Editing a nanobody against a STAS domain protein

The target was a STAS domain-containing protein from Phytohabitans houttuyneae.

Target sequence: MIFSHQVRKTPDAVQVLLSGEIDLAVKKELHDVLHDVVAASPTVTEVDLREVTFLDCTGIGELVGAYLDARRRGQILIVTRPQAFVREVLDLVNTLTLLTSRPAALVGGDVQTRAPSPCP

Starting nanobody, numbered sequentially rather than by an antibody scheme: DVQLVESGGGVVQPGGSLRLSCVASGYTFSIHDAGWYRQAPGKEREKVAHIYDGDVAFYADSAKGRFTISRDESKNTVYLQMNSLRPEDTAAYYCRALDSGVGEYYWGQGTLVTVSS

The predicted pose of the binder on its target:
């Protein structure tokens, strides 16, 4: 499956819909689109994985990097709709809760002291 | 065959304005995901601006407040409006657009912008 992305604006968020296989071959394209969207300063960025069929350490690193960049800017980045095995991969490296949880209100947002595990 | 053709470059005095155009031909391109890069002599190519659906736009720090990216879907064209031009904006400007059918970006041949002091 060929990797692709689509960016669109909804009333509540900027949505980045990712499709296909995410690995080292698409690292730069994934990095660029995520950082462009975060730099455009939306309140919420939704990264929708419903059409992602494969995700490795490279892709996870880019998602976590974008999440942290959004947090530094006072924005919310949330990953939605990972398929079953993609969800398992995110859980294996302790990023599932981080990436898929909506933060509590800004005052009550959790600051995790534990970094995501490195990929195996 | 899919092609990106830039136009609108030229020579302008400092403080002047130019509008660059990038026309996509071929039916596999989505001009909704496109941007502008530039390369000055002796420098690395750098991203200037990029536009997505819903007019979500990115600007490099060097472009913010002076440059505006836009598109006209009826003409399959992306524009870069460049105002308050400076000598350091002198570069070859390249259009880059995503072919959503293949998932890869394509480049135009470039258009030269010279801001002479």
């Amino acid at each position: 499956m060929i990797f692709s992305h689509q960016v669109r604006k909804t009333p509540d968020a900027v949505q980045v819909l990712l499709s296909g296989e995410i690995d080292l071959a698409v690292k730069k394209e994934l990095h660029d689109v995520l950082h462009d969207v975060v730099a455009a300063s939306p309140t919420v960025t939704e990264v929708d994985l419903r059409e992602v069929t494969f995700l490795d350490c490279t892709g996870i690193g880019e998602l976590v990097g974008a999440y942290l960049d959004a947090r530094r800017r006072g924005q919310i980045l949330i990953v939605t709709r990972p398929q079953a095995f993609v969800r398992e991969v995110l859980d294996l490296v302790n990023t599932l809760t981080l990436l898929t949880s909506r933060p509590a209100a800004l005052v009550g947002g959790d600051v995790q002291t534990r970094a995501p595990s490195p990929c195996p | 065959d899919v092609q990106l053709v830039e136009s609108g470059g030229g020579v302008v005095q400092p403080g002047g304005s130019l509008r660059l155009s990038c026309v996509a031909s071929g039916y596999t391109f989505s001009i909704h995901d496109a941007g502008w890069y530039r390369q000055a002599p002796g420098k690395e190519r750098e991203k200037v601006a990029h536009i997505y659906d819903g007019d979500v736009a990115f600007y490099a720090d060097s472009a913010k407040g002076r440059f505006t990216i836009s598109r006209d879907e009826s003409k399959n064209t992306v524009y870069l409006q460049m105002n308050s031009l400076r000598p350091e904006d002198t570069a070859a400007y390249y259009c880059r657009a995503l072919d959503s059918g293949v998932g890869e970006y394509y480049w135009g041949q470039g258009t030269l912008v010279t801001v002479s002091s």

Every structure and binding outcome here came from computation, not experiment.

Round 1 made the edits H32Y, D33N and D53E. In the binder's CDR1, His32 had no steady contact and Asp33 hydrogen-bonded to target His5; in CDR2, Asp53 lay against target Arg8. With these edits, the binder was predicted to bind worse than the starting design, which remained the incumbent. The variant could not be placed reliably, and no single edit could be blamed.

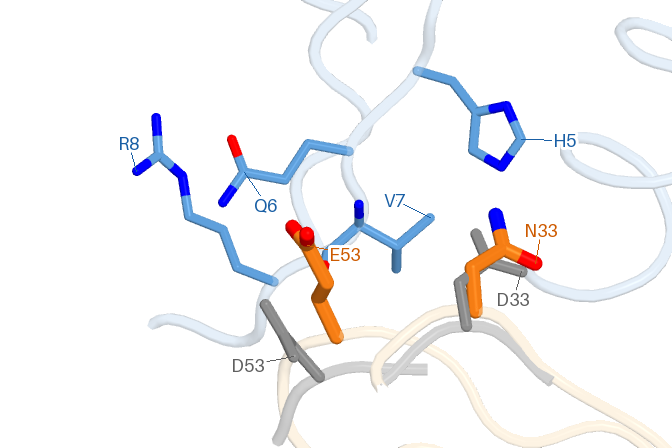
D53E and D33N overlaid on the earlier pose near target His5 to Arg8, with old side chains gray, new ones orange and target residues blue. Throughout, dashed lines are the polar contacts of just the one model drawn; only those that persist from model to model count as bonds in the text.

Round 2 tried Y52L in CDR2. Binder Tyr52 rested against target Val7, Val33 and Asp36, and hydrogen-bonded to Asp36. The change sharply decreased predicted affinity, and no dependable pose emerged. Leucine probably could not replace the broad ring and hydroxyl that bridged a target strand and helix.

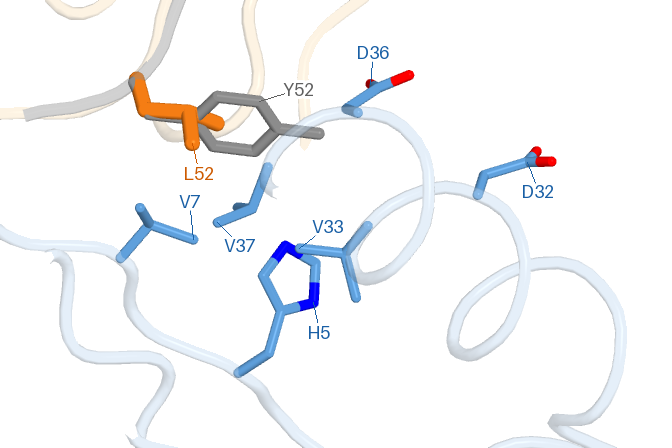
Y52L overlaid on the earlier pose near target Val7, Val33 and Asp36.

Round 3 combined Y52H, F58D and G103S. Alongside binder Tyr52, Phe58 covered target Asp36 and Ala39, while Gly103 in CDR3 grazed target Phe3 and Glu29. In a phrase, the prediction was far worse. The pose was uncertain, but shrinking Tyr52 and putting a carboxylate near target Asp36 were both plausible costs.

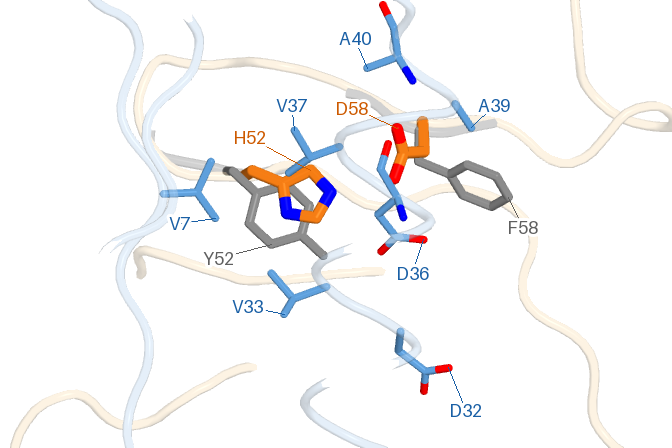
Y52H and F58D overlaid on the earlier pose near target Val7, Asp36 and Ala39.

Round 4 tested G54E, where the CDR2 glycine only brushed target Lys9. In the modelled complex, the variant bound more favorably and became the incumbent. Glu54 lay along target Arg8 and hydrogen-bonded to the Lys9 backbone. Binder Asp53 moved from Arg8 to Val7, bonding to its backbone; Tyr52 gained a hydrogen bond to the target Asp32 backbone, and Tyr105 left target His5. A long acidic side chain probably suited this basic stretch of strand, though no salt bridge appeared.

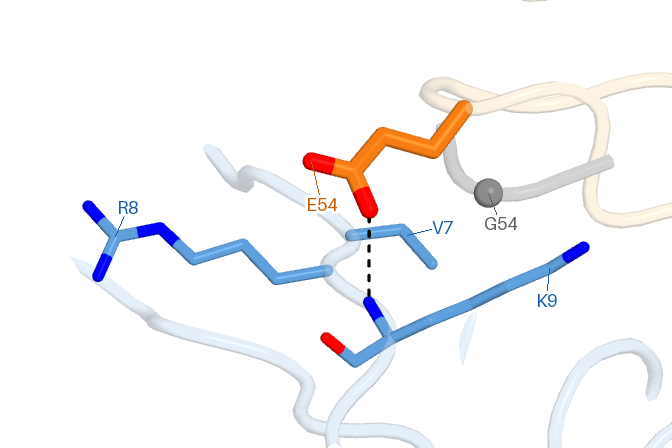
G54E beside target Val7, Arg8 and Lys9.

Round 5 made D53E alone, replacing the aspartate that now touched target Val7 and bonded to its backbone. Versus the incumbent, this variant was predicted to be much the weaker binder. It had no reliable placement. The charge was unchanged, so the extra length may have fitted poorly in this version of the loop.

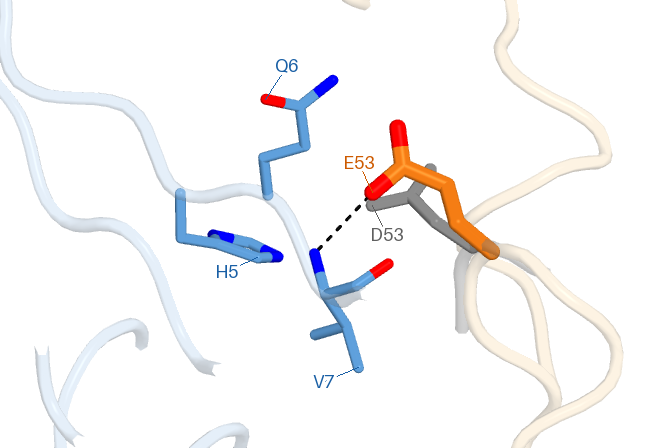
D53E beside target His5, Gln6 and Val7.

Round 6 tried Y105L in CDR3, where the tyrosine leaned on target Glu29. The edit greatly weakened predicted binding and left the pose unresolved. A flat ring with a polar tip probably suited this charged surface better than a branched hydrocarbon.

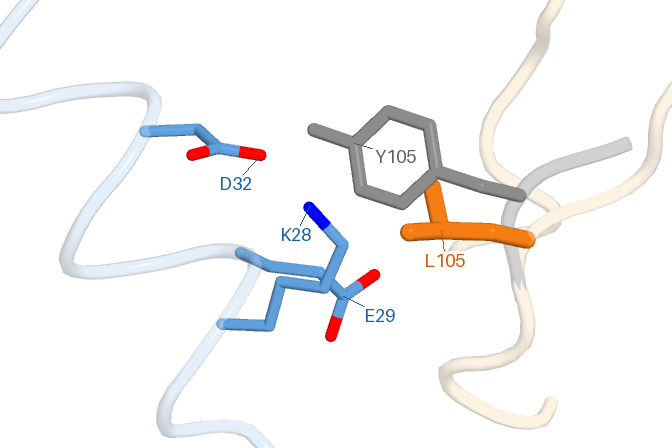
Y105L near target Lys28, Glu29 and Asp32.

Round 7 brought together D33S, Y52F and D53P. Binder Asp33 bonded to target His5, Tyr52 to Asp36 and the Asp32 backbone, and Asp53 to the Val7 backbone. With these edits, the binder was expected to bind far worse. No clear pose remained. Losing the tyrosine hydroxyl, shortening Asp33 or stiffening the loop with proline could each have broken hydrogen bonds.

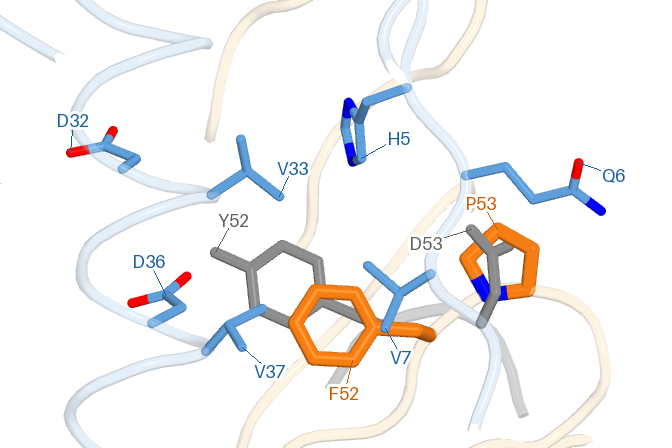
Y52F and D53P near target Val7, Asp32 and Asp36.

Round 8 made V56L, L98A and Y105R. Val56 in CDR2 sat against target Val7 and Lys9, while Leu98 and Tyr105 in CDR3 both met target Glu29. Together the changes steeply lowered computed affinity, with no trustworthy pose. Arginine might have paired with Glu29, but any such benefit seemed outweighed by the reshaping of three contact residues.

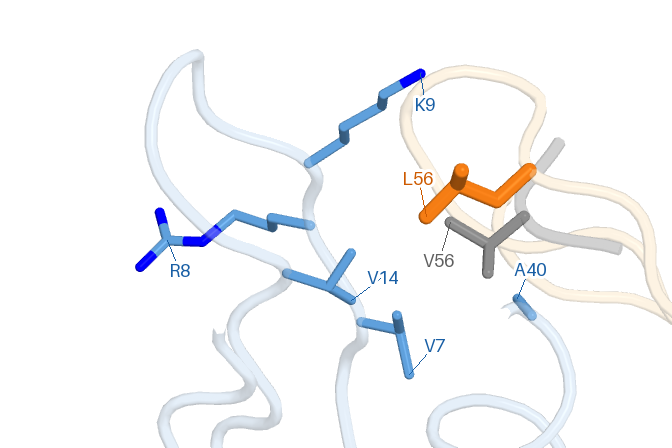
V56L near target Val7, Arg8 and Lys9.

Round 9 tested A57F, F58L and L98N. Binder Ala57 just reached target Ala40, Phe58 covered Asp36 and Ala39, and Leu98 met Glu29. The computed verdict, in short, was much worse. The complex was poorly defined; moving the ring from position 58 to 57 may have spoiled the fit against the helix, though L98N could also have contributed.

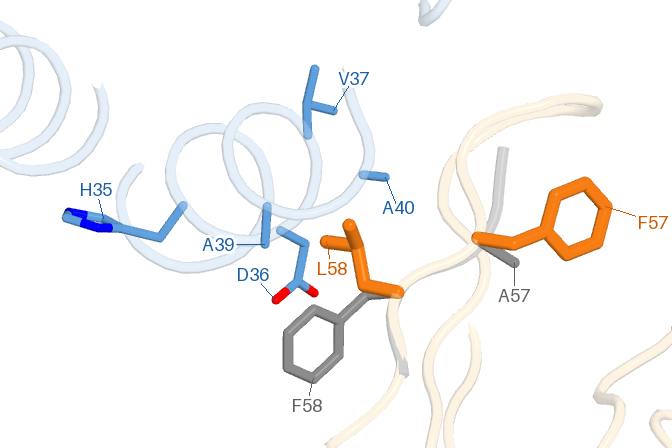
F58L and A57F overlaid on the earlier pose near target Asp36, Ala39 and Ala40.

Round 10 paired E54D with R96H. Binder Glu54 engaged target Arg8 and the Lys9 backbone, and Arg96 in CDR3 formed a salt bridge with target Asp32. In the models, this variant bound far less favorably than the incumbent and found no settled position. Both replacements were shorter, and histidine is mostly uncharged, so either interaction could have failed.

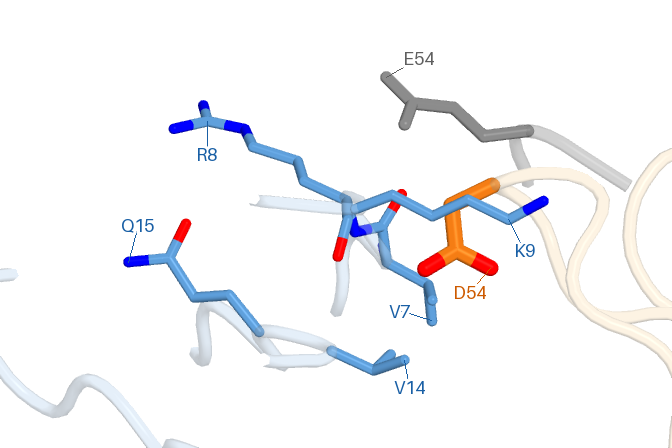
E54D overlaid on the earlier pose near target Arg8 and Lys9.

Round 11 combined D33P, F58L and L98F, at binder positions contacting target His5, the Asp36 and Ala39 patch, and Glu29, respectively. Against the incumbent, it was predicted to be a far weaker binder. Its placement was doubtful. Proline could not supply the side-chain hydrogen bond, and the Phe58 ring was again missing, but the causes were inseparable.

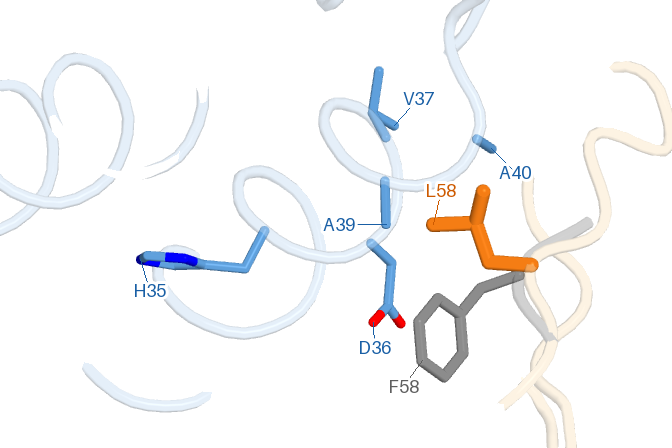
F58L overlaid on the earlier pose near target Asp36, Val37 and Ala39.

Round 12 isolated D33N, at the binder aspartate bonded to target His5. The edit left predicted binding about unchanged and was not kept. Asn33 still made the hydrogen bond, suggesting that a polar group of this size mattered more than its charge.

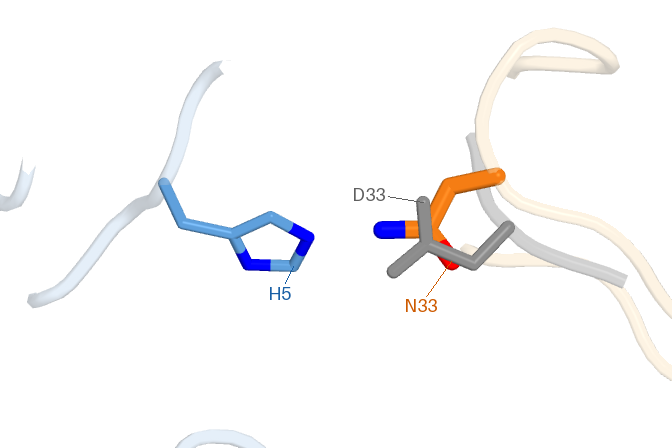
D33N beside target His5.

Round 13 made E54G and L98W, changing the binder's contacts with target Arg8 and Lys9 and with Glu29. With both edits, binding was expected to be far worse. No pose was convincing. Glycine undid the gain of round 4, and the bulky tryptophan may have added crowding.

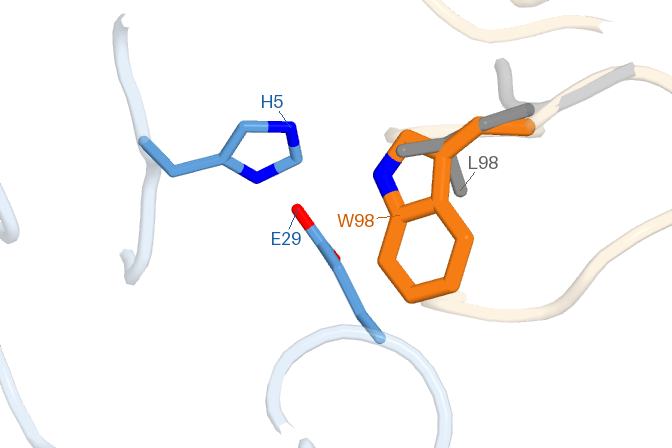
L98W overlaid on the earlier pose near target His5 and Glu29.

Round 14 tried E54N and V56I, whose original residues shared the target strand from Val7 to Lys9. The pair markedly decreased predicted affinity and gave no firm pose. Asparagine lacked glutamate's reach and charge, a likely cost, although the larger isoleucine could not be excluded.

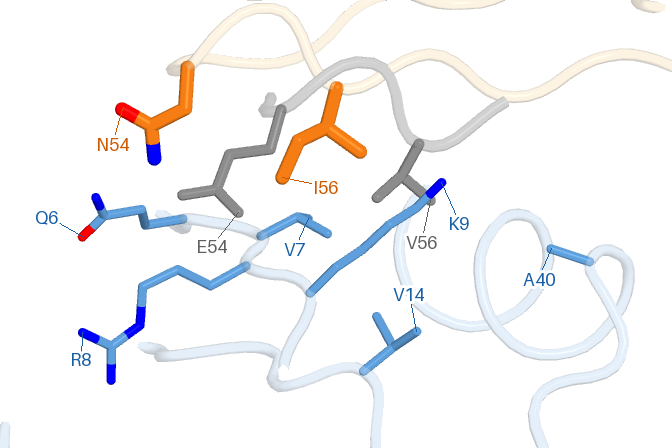
V56I and E54N near target Val7, Arg8 and Lys9.

Round 15 tested H32K with E54N. In the incumbent, binder His32 touched target His5 and bonded to its backbone, while Glu54 held Arg8 and Lys9. Summed up briefly, the forecast was far worse. The variant could not be positioned with confidence. Both edits made the binder more positive, perhaps a poor match for the basic strand.

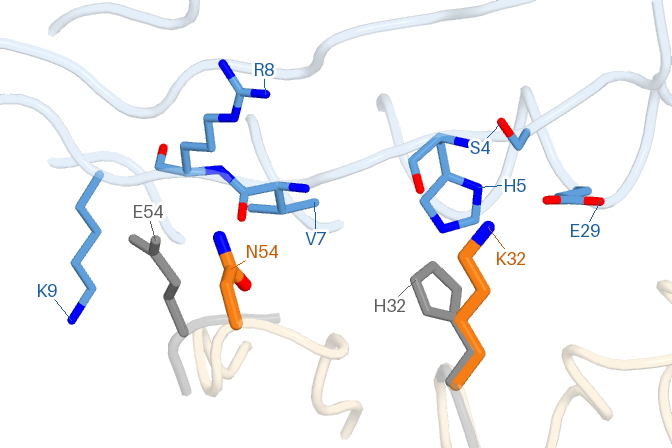
E54N and H32K overlaid on the earlier pose near target His5, Arg8 and Lys9.

Round 16 combined D33N, D53E and A57I. The old binder residues bonded to target His5, held Val7 and skimmed Ala40, respectively. In the modelled complex, the variant bound more favorably and took over as the incumbent. Asn33 kept the His5 bond, Glu53 lay against target Gln6 and Val7, and Ile57 still only skimmed Ala40. Binder Tyr52 lost its bond to the target Asp32 backbone, and Leu98 left Glu29. These contacts did not explain the gain. Since D53E alone had fared badly and D33N was neutral, the effect apparently depended on context.

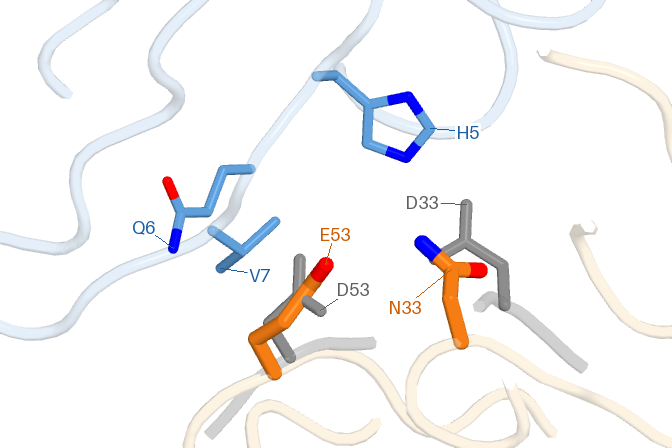
D53E and D33N beside target His5, Gln6 and Val7.

Round 17 made Y52I, I57L and F58H. Binder Tyr52 still spanned target Val7, Val33 and Asp36, Ile57 lightly met Ala40, and Phe58 covered Asp36 and Ala39. Compared with the incumbent, this was predicted to be much the weaker binder, with no credible pose. Replacing both large CDR2 rings probably cost more than the modest swap at 57.

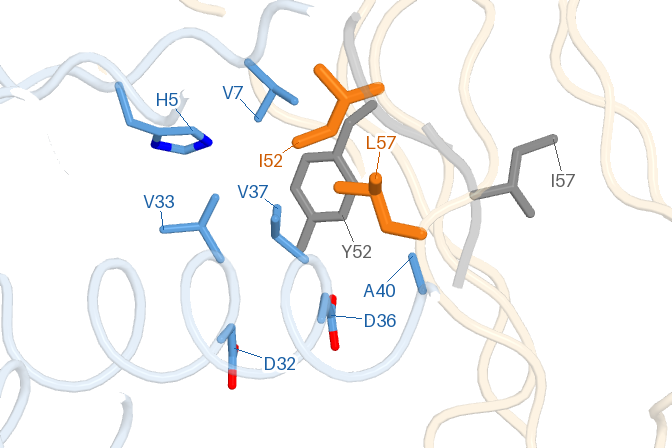
Y52I and I57L overlaid on the earlier pose near target Val7, Asp36 and Ala40.

Round 18 paired H32Y with H50T. Binder His32 by now had no steady contact, and His50 in CDR2 only grazed target Asp36. The edits strengthened predicted binding and were kept. The pose shifted: Tyr32 made a backbone hydrogen bond with target Gln6, while Thr50 had no lasting contact. Binder Asn33 switched to the backbone of target His5, and Tyr52 gave up Val33 and its Asp36 bond to touch and hydrogen-bond to His5. Closer engagement of the strand was a plausible reason, but neither edit was tested alone.

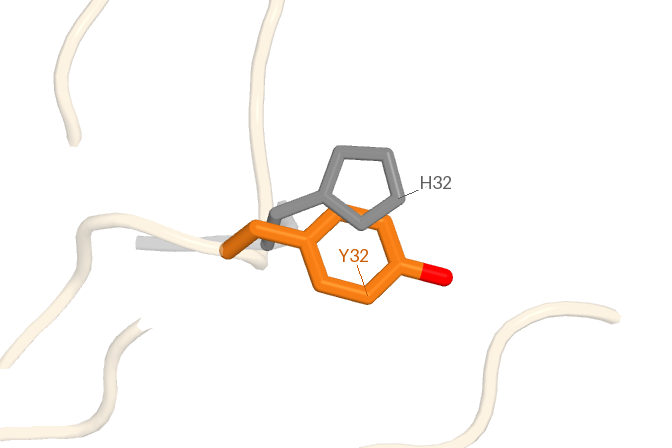
H32Y with the old binder overlaid on the new pose, and no target residue near enough to draw.

This was the best design overall, carrying H32Y, D33N, H50T, D53E, G54E and A57I. It was predicted to bind far better than the start, with moderate confidence in the interface.

Final sequence: DVQLVESGGGVVQPGGSLRLSCVASGYTFSIYNAGWYRQAPGKEREKVATIYEEDVIFYADSAKGRFTISRDESKNTVYLQMNSLRPEDTAAYYCRALDSGVGEYYWGQGTLVTVSS

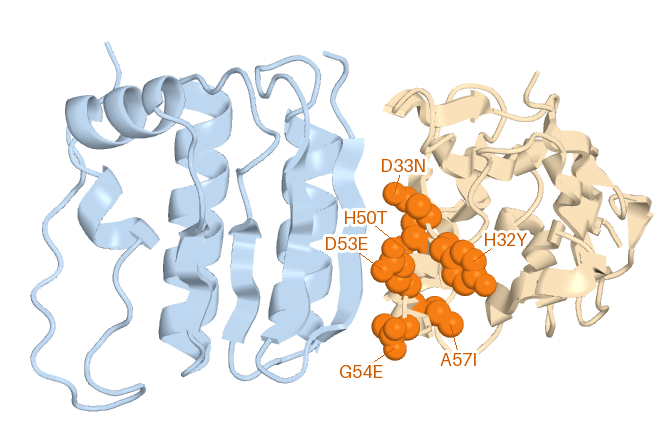
The final complex, with the target pale blue, the binder pale orange and the side chains changed from the start as orange spheres.

The predictions favored a binder that followed the target strand from Ser4 to Lys9. Target His5 took hydrogen bonds from binder Asn33, Tyr52 and Tyr105, and Gln6 bonded to the Tyr32 backbone. The basic end suited long acidic side chains: binder Glu53 formed a salt bridge with Arg8 and Glu54 lay against Lys9, with compact Val56 alongside. The acidic helix suited positive partners, with binder Arg96 pairing with target Glu29 and framework Lys47 with Asp36, while Phe58 covered Asp36 and Val37.

Above all, the predictions favored tyrosine at binder positions 52 and 105, where leucine alone was very costly, and glutamate over glycine at 54. Position 33 accepted aspartate or asparagine, and glutamate at 53 was favored only in combination. They also argued against shortening Glu54 or replacing Val56, Phe58, Arg96 or Leu98, though that evidence came only from combined edits.